The target was a DUF2809 domain-containing protein. Its binding site ran along a stretch of loops and short strands near the N-terminus, rich in arginine and aromatic side chains, and extended onto a neighbouring helix.

Target sequence: MNRDPFLHLLLSRRWWTYSPRTATWIEHATHGFNLFEGAAWTVFAGLVLARFIRHRRSWIEVPYALAFFTFGLTDFREAYALDSWLIVLKAINLVALFGLRGYVIRRCYPESRLF

Starting antibody Fv: VH: QVQLQESGAGLVKPSETLSLTCGVAGGSIRGYLLSWIRQPPGKGLEWIGEIDPSGTTYYNPSLKSRVTISVDTSKSQFSLKLSSVTAADTAVYYCARGDVYYPYEDYELYWGQGTLVTVSS VL: DIQMTQSPSILSASVGDRVTITCRASQSVYFNFAWYQQKPGKAPTLVIYDADQLASGVPSRFSGTESGTEFTLTISSLQPDDFATYYCQQGYGFDVTFGQGTKLEIK

This is the structural model for those sequences.
């Protein structure tokens, strides 16, 4: 009965940590970019929620806004450290975003092109 | 195996300059973070300062006016100078070499064995 | 200047015990945090780096955890070789600071 301890260790692997005292120029840029992306996703979460409050087309718009917000949180976390489990979480969150986007555009806002 | 060894005078007179050299054997100093740490007898650790691979130095604010750290890559050595010493500077002095970039291997940190420097008349 | 407050100052325990040492930073240091072990007359050795990563060659009974500004070193089953003084360390800012130390003694 050989469970896969390597899979467990790979999911907990720390690939990168932001250390501002010793960071290279590229590491500083990576940090800033993740903060910017986190903020951008949060703004999109706000825009989706505002659209829901104004038009009330479907309750599914709330989980859609939440998916933008949680993706922003993963970017804020990534600004300081990148772990294997965070990569998995971001992938799952992205799949949810694409699925919810398809539903929201098709059923709620067929004229929308971006979100 | 990477080994660090501190060397220098073990006795320094007050108001003079404490000078130590750390030699690195079994490895390089290029591309690493090179640090000095001290420990007064019976007390805790105090970071003195460090020099990064780009040559940028960072010093403990309480010591900054008196500290200079330098590197001699041709000799695989780095050095500490602490000016205007007093009895409060009596401590065991350690050098250390740490990784700055480790994408595929675990972080590595090596310490010297330490050398006692006594400041006394 | 980031202050590191370590507790307890002295911890008495027996072989086989689960022990926990805590360190609190005065502000966020994120993952720029380490634990060191020092035995009398010896240089410190790295136990935990990046808040929760086990250093090379360190037994798996050691673990580090982080919650906000509070950091914890845990030894799941204390061994005779683990009796030492432990220091926490932050390296986030432009300076490096250590906690005052925790002496782990045999009960």
């Amino acid at each position: 009965m050989n469970r896969d301890p390597f899979l467990h260790l790979l999911l907990s692997r720390r690939w990168w940590t932001y250390s501002p005292r010793t960071a290279t120029w590229i590491e500083h840029a990576t940090h800033g970019f993740n903060l910017f992306e986190g903020a951008a996703w949060t703004v999109f979460a706000g825009l989706v929620l505002a659209r829901f409050i104004r038009h009330r087309r479907s309750w599914i718009e709330v989980p859609y806004a939440l998916a933008f917000f949680t993706f922003g949180l993963t970017d804020f976390r990534e600004a300081y450290a990148l772990d294997s489990w965070l990569i998995v979480l971001k992938a799952i969150n992205l799949v949810a975003l694409f699925g919810l986007r398809g539903y929201v555009i098709r059923r709620c806002y067929p004229e929308s092109r971006l979100f | 195996q990477v080994q660090l060894q501190e060397s220098g005078a073990g006795l320094v007179k007050p108001s003079e300059t404490l000078s130590l050299t750390c030699g690195v054997a079994g490895g390089s100093i290029r591309g690493y973070l090179l640090s000095w740490i001290r420990q007064p007898p019976g007390k805790g650790l105090e970071w003195i300062g460090e020099i990064d691979p780009s040559g940028t130095t960072y010093y403990n604010p309480s010591l900054k006016s008196r500290v200079t750290i330098s590197v001699d890559t041709s000799k695989s050595q780095f050095s500490l100078k602490l000016s205007s010493v007093t009895a409060a500077d009596t401590a065991v002095y350690y050098c250390a070499r740490g990784d700055v970039y480790y994408p595929y291997e675990d972080y590595e940190l090596y310490w010297g064995q330490g050398t006692l420097v006594t400041v006394s008349s | 200047d980031i202050q590191m407050t370590q507790s307890p100052s002295i911890l008495s325990a027996s072989v086989g015990d689960r022990v926990t040492i805590t360190c609190r930073a005065s502000q966020s240091v994120y993952f720029n945090f380490a634990w060191y072990q020092q035995k009398p007359g010896k240089a410190p050795t790295l136990v935990i780096y990046d808040a929760d990563q086990l250093a090379s060659g360190v037994p798996s009974r050691f673990s580090g955890t982080e919650s906000g500004t509070e950091f914890t070193l845990t030894i799941s089953s204390l061994q005779p070789d683990d009796f030492a003084t432990y220091y926490c360390q932050q390296g986030y800012g432009f300076d490096v600071t250590f906690g005052q130390g925790t002496k782990l003694e045999i009960k």

The site comprised target Arg13 through Thr24, together with the helical residues Arg77, Tyr80 and Ala81. Antibody residues are labelled heavy or light and numbered sequentially along each chain. All structures and binding outcomes described here were predictions, with no experimental measurements behind them. Each candidate was made from the best design so far and compared with it.

## Candidate 1

Light Val96→Trp changed a CDR-L3 residue that only grazed target Arg21. Predicted affinity fell sharply, and valine was kept. The variant could not be placed reliably on the target, so its contacts were unknown. The bulky indole ring may have crowded the space that received Arg21.

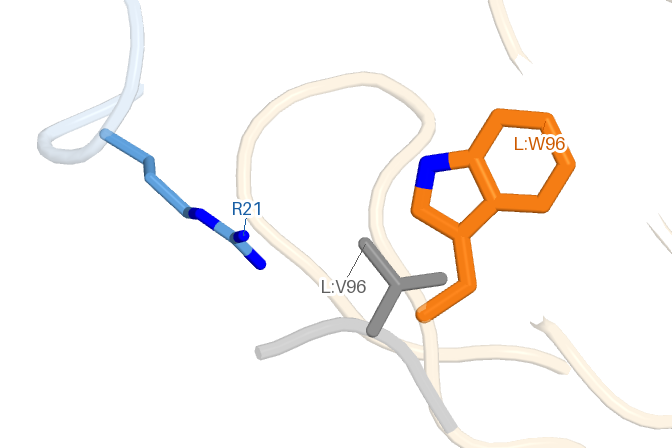
Light Val96→Trp beside target Arg21, with the old side chain in gray, the new one in orange and the target in blue. Dashes in these pictures mark polar contacts in a single prediction; the text follows the consensus of the predictions, so the two can differ.

## Candidate 2

Light Asn32→Pro + light Gly91→Pro + light Tyr92→Asn altered CDR-L1 and CDR-L3 together. Light Asn32 had hydrogen-bonded to the backbone of target Tyr18 and to target Ser19, against which it also rested. The light Gly91 backbone had hydrogen-bonded to target Arg21, and light Tyr92 had lain against target Pro20.

Predicted binding was much weaker, and the set was dropped. No dependable model of the complex emerged. The prolines may have distorted both loops, although the result could not be assigned to any one mutation.

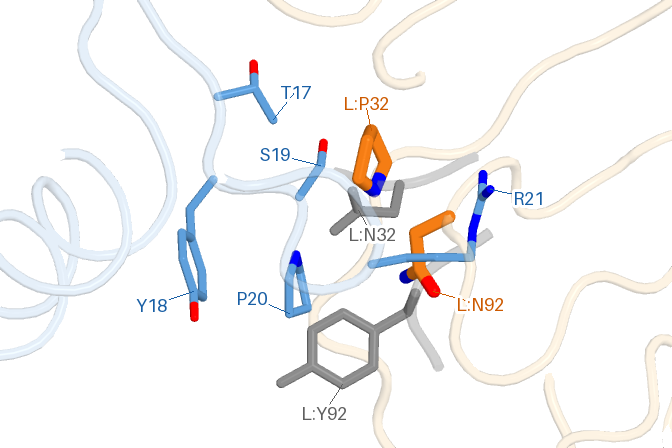
Light Asn32→Pro + light Tyr92→Asn, overlaid on the earlier design's pose, with target Thr17 through Arg21.

## Candidate 3

Light Asn32→Gly removed the amide side chain from the position that hydrogen-bonded to target Tyr18 and Ser19. The predicted effect was negative, so asparagine stayed. The variant's placement was uncertain, but glycine offers no side-chain hydrogen bonds and loosens a backbone, and either could have weakened the hold on this target loop.

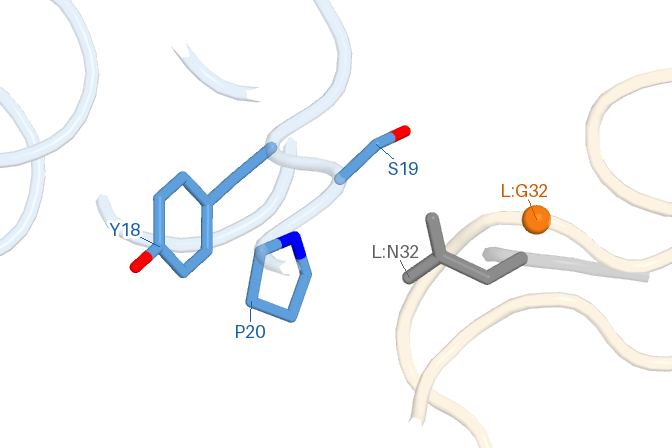
Light Asn32→Gly, overlaid on the earlier design's pose, with target Tyr18, Ser19 and Pro20.

## Candidate 4

This candidate combined heavy Glu105→Gln + light Phe31→Asp + light Tyr92→Ile. Heavy Glu105, in CDR-H3, had brushed target Arg13. Light Phe31, in CDR-L1, had nestled among target Arg14, Arg77, Tyr80 and Ala81, while light Tyr92 had covered target Pro20.

Predicted affinity fell, and none of the mutations was retained. The model gave no trustworthy arrangement of the partners. Exchanging a well-packed phenyl ring for a small carboxylate was a plausible cause, but the other mutations could also have contributed.

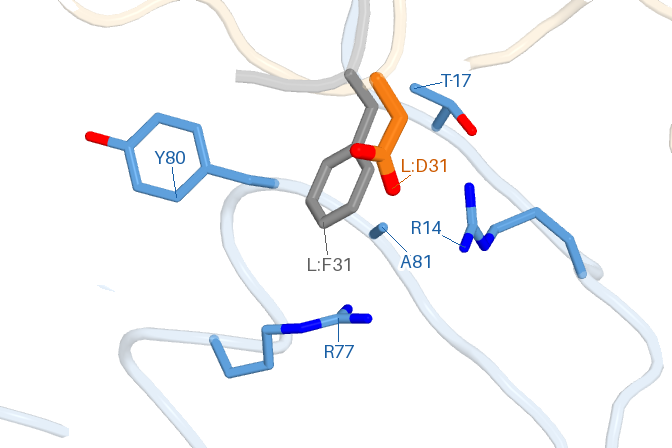
Light Phe31→Asp, overlaid on the earlier design's pose, with target Arg14, Thr17, Arg77, Tyr80 and Ala81.

## Candidate 5

Light Gly91→Pro, now on its own, replaced a residue whose backbone hydrogen-bonded to target Arg21. The predicted effect was strongly negative, and glycine remained. No reliable contacts could be read from the model. Proline restricts backbone angles and lacks an amide hydrogen, so it probably could not support the conformation that CDR-L3 used here.

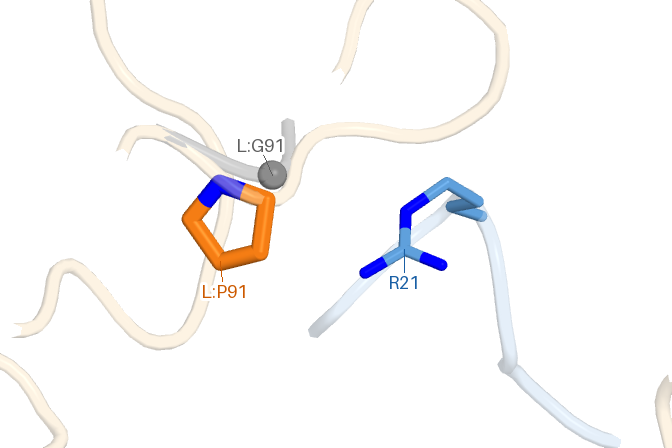
Light Gly91→Pro, overlaid on the earlier design's pose, with target Arg21.

## Candidate 6

Heavy Asp52→Asn neutralized a CDR-H2 residue that had made no consistent contact with the target. Predicted affinity rose, and this became the best design so far.

The new asparagine hydrogen-bonded to the backbone of target Arg21, and heavy Val100 in CDR-H3 settled against target Thr22. Asparagine is about the size of aspartate, but its amide can donate a hydrogen bond to a backbone carbonyl, which a charged carboxylate cannot. That difference likely explained the gain.

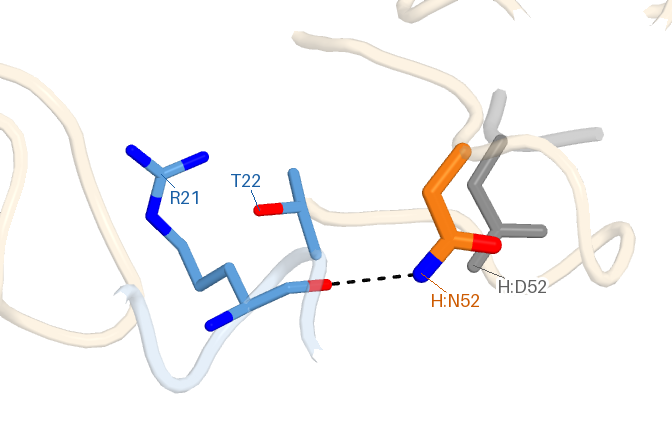
Heavy Asp52→Asn with target Arg21 and Thr22.

## Candidate 7

Light Asn32→Ser + light Asp52→Glu + light Tyr92→Gly changed every light-chain CDR. The asparagine had hydrogen-bonded to target Tyr18 and Ser19, the aspartate in CDR-L2 had formed a salt bridge with target Arg14, and the tyrosine had rested on target Pro20.

Predicted binding was far weaker, and the combination was discarded. The complex could not be modelled with confidence. A shorter polar group, a longer acid and a missing ring may each have cost something, but their effects could not be separated.

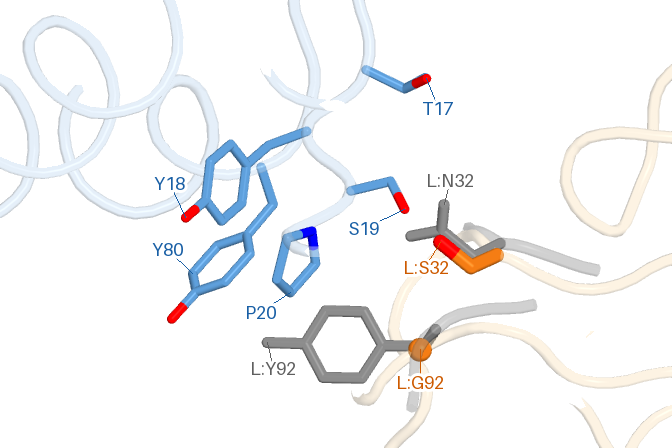
Light Asn32→Ser + light Tyr92→Gly with target Thr17 through Pro20 and Tyr80.

## Candidate 8

Light Tyr30→Phe removed the hydroxyl from a CDR-L1 ring that leaned against target Tyr80. Predicted affinity was essentially unchanged, and tyrosine was kept. Phenylalanine made the same contact, suggesting that the ring did the work and the hydroxyl added little.

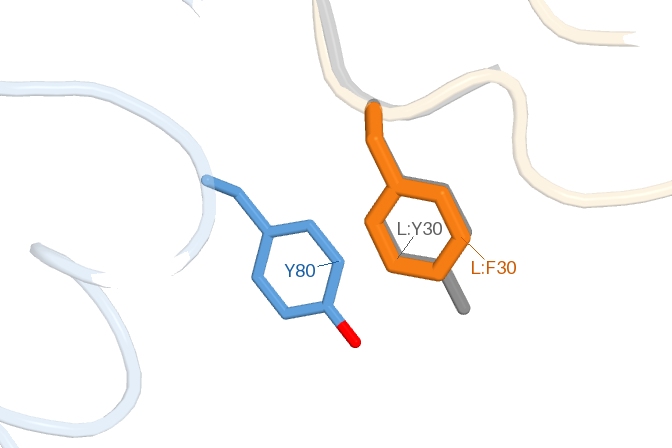
Light Tyr30→Phe with target Tyr80.

## Candidate 9

Light Phe31→Gln replaced the ring seated among target Arg14, Arg77, Tyr80 and Ala81. Predicted binding was weaker, so phenylalanine stayed.

Glutamine made only glancing contact with those residues and with target Thr17. Although arginines are charged, their aliphatic stems and flat guanidinium groups pack well against aromatic rings. A flexible, polar side chain probably filled this space less effectively.

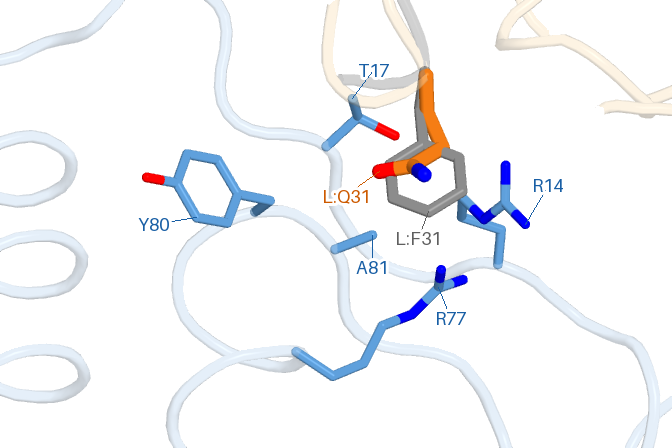
Light Phe31→Gln with target Arg14, Thr17, Arg77, Tyr80 and Ala81.

## Candidate 10

Light Asp52→Glu lengthened the acid that formed a salt bridge with target Arg14. Predicted affinity fell, and aspartate was retained. Glutamate still formed the bridge, so the contacts did not explain the loss. Its extra methylene may have imposed poorer geometry or a greater cost of ordering the side chain.

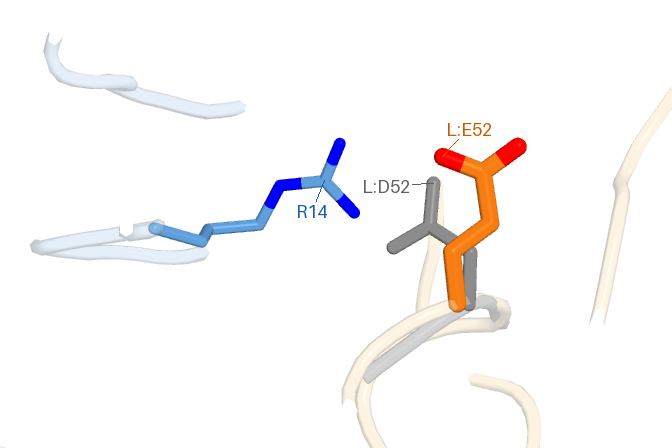
Light Asp52→Glu with target Arg14.

## Candidate 11

Heavy Tyr102→Phe took the hydroxyl from a CDR-H3 residue that lightly touched target Arg13. The predicted effect was neutral, and the mutation was not carried forward. Phenylalanine had no persistent target contact, which suggested that the marginal contact with Arg13 had been worth little.

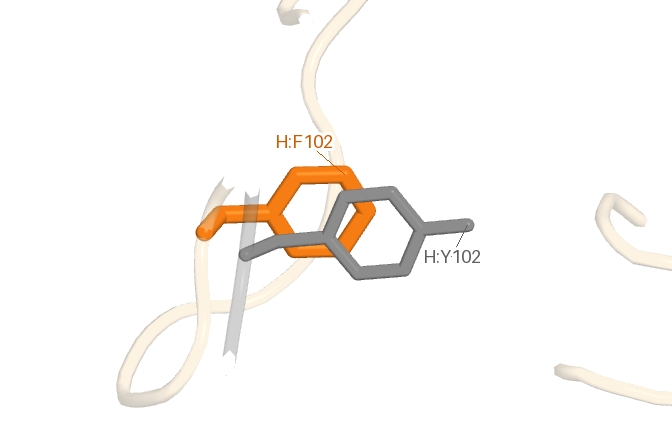
Heavy Tyr102→Phe, with no target residue near enough to be shown.

## Candidate 12

Light Gly93→Ala added a methyl group to a CDR-L3 residue whose backbone hydrogen-bonded to target Arg21. Predicted binding was stronger, making this the best design so far.

Alanine lost that hydrogen bond and only skimmed Arg21, but its neighbours gained contacts. Light Phe94 now pressed against target Pro20 and Arg21, and light Val96 against Arg21. The benefit was probably indirect, with the less flexible alanine favoring a loop shape that fitted the target more closely.

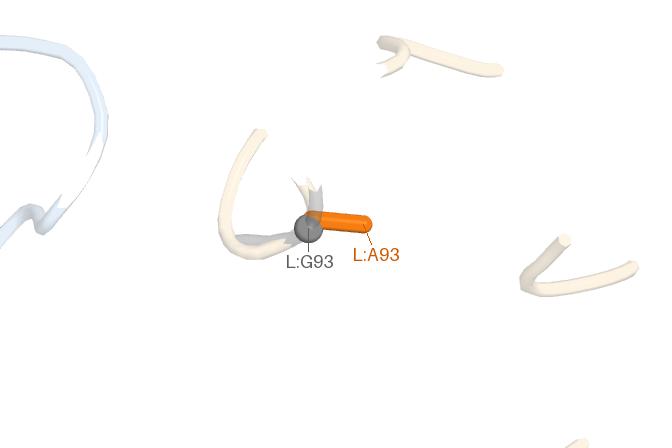
Light Gly93→Ala, with no target residue near enough to be shown.

## Candidate 13

Heavy Glu50→Thr removed the CDR-H2 carboxylate that formed a salt bridge with target Arg21. Predicted affinity fell steeply, and glutamate was kept. Threonine made no stable target contact, and the antibody adopted a different pose. Short and uncharged, it could not replace a salt bridge that apparently helped to orient the whole interface.

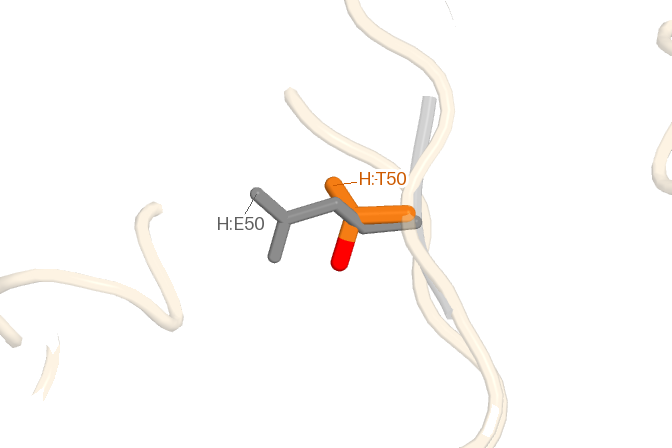
Heavy Glu50→Thr, with the old binder overlaid on the new pose and no target residue near enough to be shown.

## Candidate 14

Light Gly91→Leu placed a large side chain where the backbone hydrogen-bonded to target Arg21. Predicted binding was about the same, and glycine stayed.

Leucine preserved that bond, although heavy Asn52 lost its hydrogen bond to the Arg21 backbone and heavy Tyr58 lost its packing against the same residue. The contacts did not show why these losses cost so little. Tolerance of leucine suggested that proline's earlier penalty arose from its backbone chemistry more than its bulk.

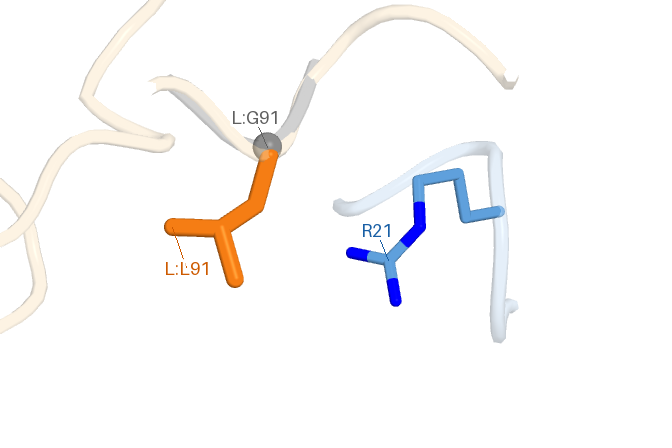
Light Gly91→Leu with target Arg21.

## Candidate 15

Light Phe94→Asp put an acid in place of the CDR-L3 ring lying against target Pro20 and Arg21. Predicted affinity held roughly level, leaving the best design so far unchanged.

Aspartate barely reached Arg21. Light Val96 stopped packing against that residue, and the heavy Pro103 backbone lost a hydrogen bond to target Arg13, while the light Ala93 backbone gained one to Arg21. The loop seemed able to trade packing for hydrogen bonding at little net cost.

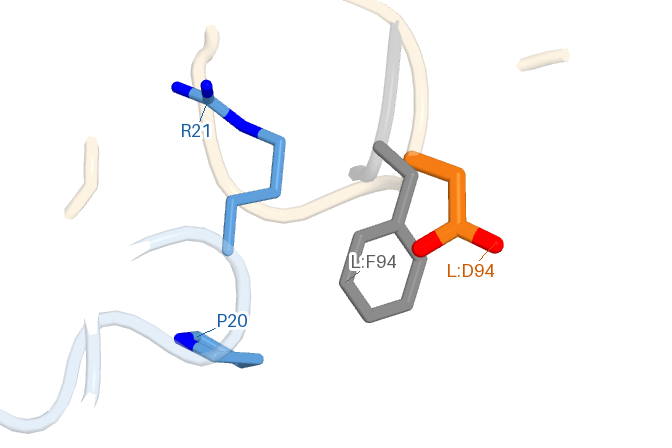
Light Phe94→Asp with target Pro20 and Arg21.

## Candidate 16

Heavy Ser54→Arg + light Tyr92→Arg + light Phe94→Asp altered CDR-H2 and CDR-L3. Heavy Ser54 had made no lasting target contact, light Tyr92 had rested on target Pro20, and light Phe94 on both Pro20 and Arg21. The predicted effect was positive, and all three mutations entered the best design so far.

Heavy Arg54 hydrogen-bonded to the backbones of target Thr22 and Ala23 and lay against Thr24. Light Arg92 maintained the packing on Pro20, light Asp94 grazed Arg21, and the light Ala93 backbone gained a hydrogen bond to Arg21. Meanwhile, heavy Tyr104 lost its packing on target Trp15, and light Asn32 lost its contacts with target Ser19.

The long reach of heavy Arg54 offered a plausible explanation, especially as light Phe94→Asp had been neutral alone. Neither arginine was tested separately, however, so the gain belonged to the combination.

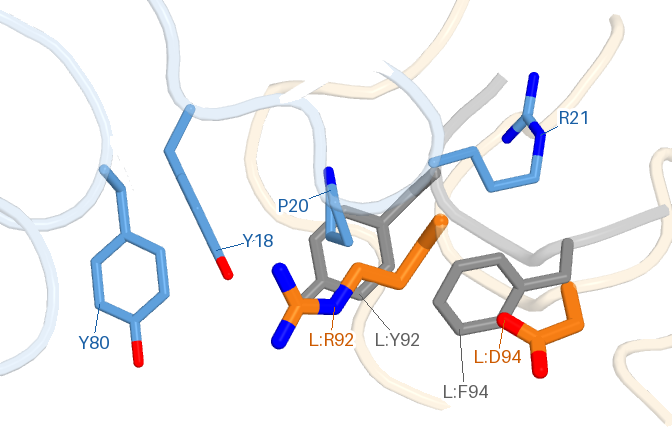
Light Tyr92→Arg + light Phe94→Asp with target Tyr18, Pro20, Arg21 and Tyr80.

## Candidate 17

Heavy Tyr102→Ile replaced a ring that by this stage lay across target Trp15, Trp16 and Thr17. Predicted binding was weaker, and tyrosine was retained. Isoleucine made no sustained contact with the target, probably because its shorter, branched side chain could not span the strand as the flat ring had.

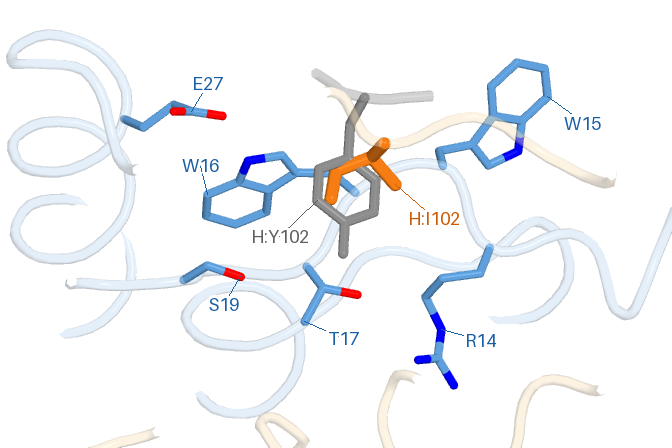
Heavy Tyr102→Ile with target Arg14 through Thr17, Ser19 and Glu27.

## The resulting design

Candidate 16 was the best overall, with much stronger predicted binding than the start and a confidently modelled interface. It carried heavy Asp52→Asn + heavy Ser54→Arg + light Tyr92→Arg + light Gly93→Ala + light Phe94→Asp.

Final sequence: VH: QVQLQESGAGLVKPSETLSLTCGVAGGSIRGYLLSWIRQPPGKGLEWIGEINPRGTTYYNPSLKSRVTISVDTSKSQFSLKLSSVTAADTAVYYCARGDVYYPYEDYELYWGQGTLVTVSS VL: DIQMTQSPSILSASVGDRVTITCRASQSVYFNFAWYQQKPGKAPTLVIYDADQLASGVPSRFSGTESGTEFTLTISSLQPDDFATYYCQQGRADDVTFGQGTKLEIK

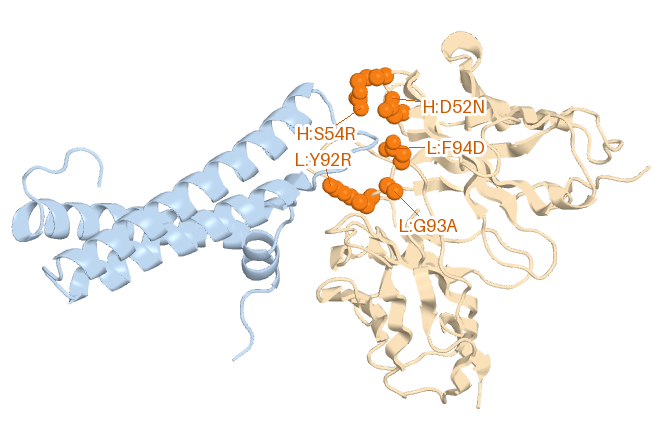
The final complex, with the target in pale blue, the binder in pale orange and the side chains that differ from the start as orange spheres.

## What the predictions favored

The predictions favored a binder that surrounded target Arg21 and engaged the loop around it. Heavy Glu50 supplied the countercharge, heavy Tyr58 added packing, and the backbones at light 91 and 93 provided hydrogen bonds. A neutral amide was preferred to an acid at heavy 52, and alanine to glycine at light 93. Arginines at heavy 54 and light 92 were favored as part of a set with light Asp94.

Along the rest of the site, the models favored aromatic rings at light 31, against the target helix, and at heavy 102, against target Trp15 through Thr17. They also preferred asparagine at light 32, facing the target Tyr18 backbone, and the shorter acid, aspartate, at light 52, facing target Arg14. There was more freedom at light 30, which accepted phenylalanine, light 91, which accepted leucine, and light 94, which accepted a ring or an acid.

The changes to avoid, judged by predicted affinity, were above all the loss of the heavy Glu50 salt bridge, proline at light 91 and tryptophan at light 96. Smaller but clear penalties came with giving up the ring at light 31 or heavy 102, removing the amide at light 32, or lengthening the acid at light 52.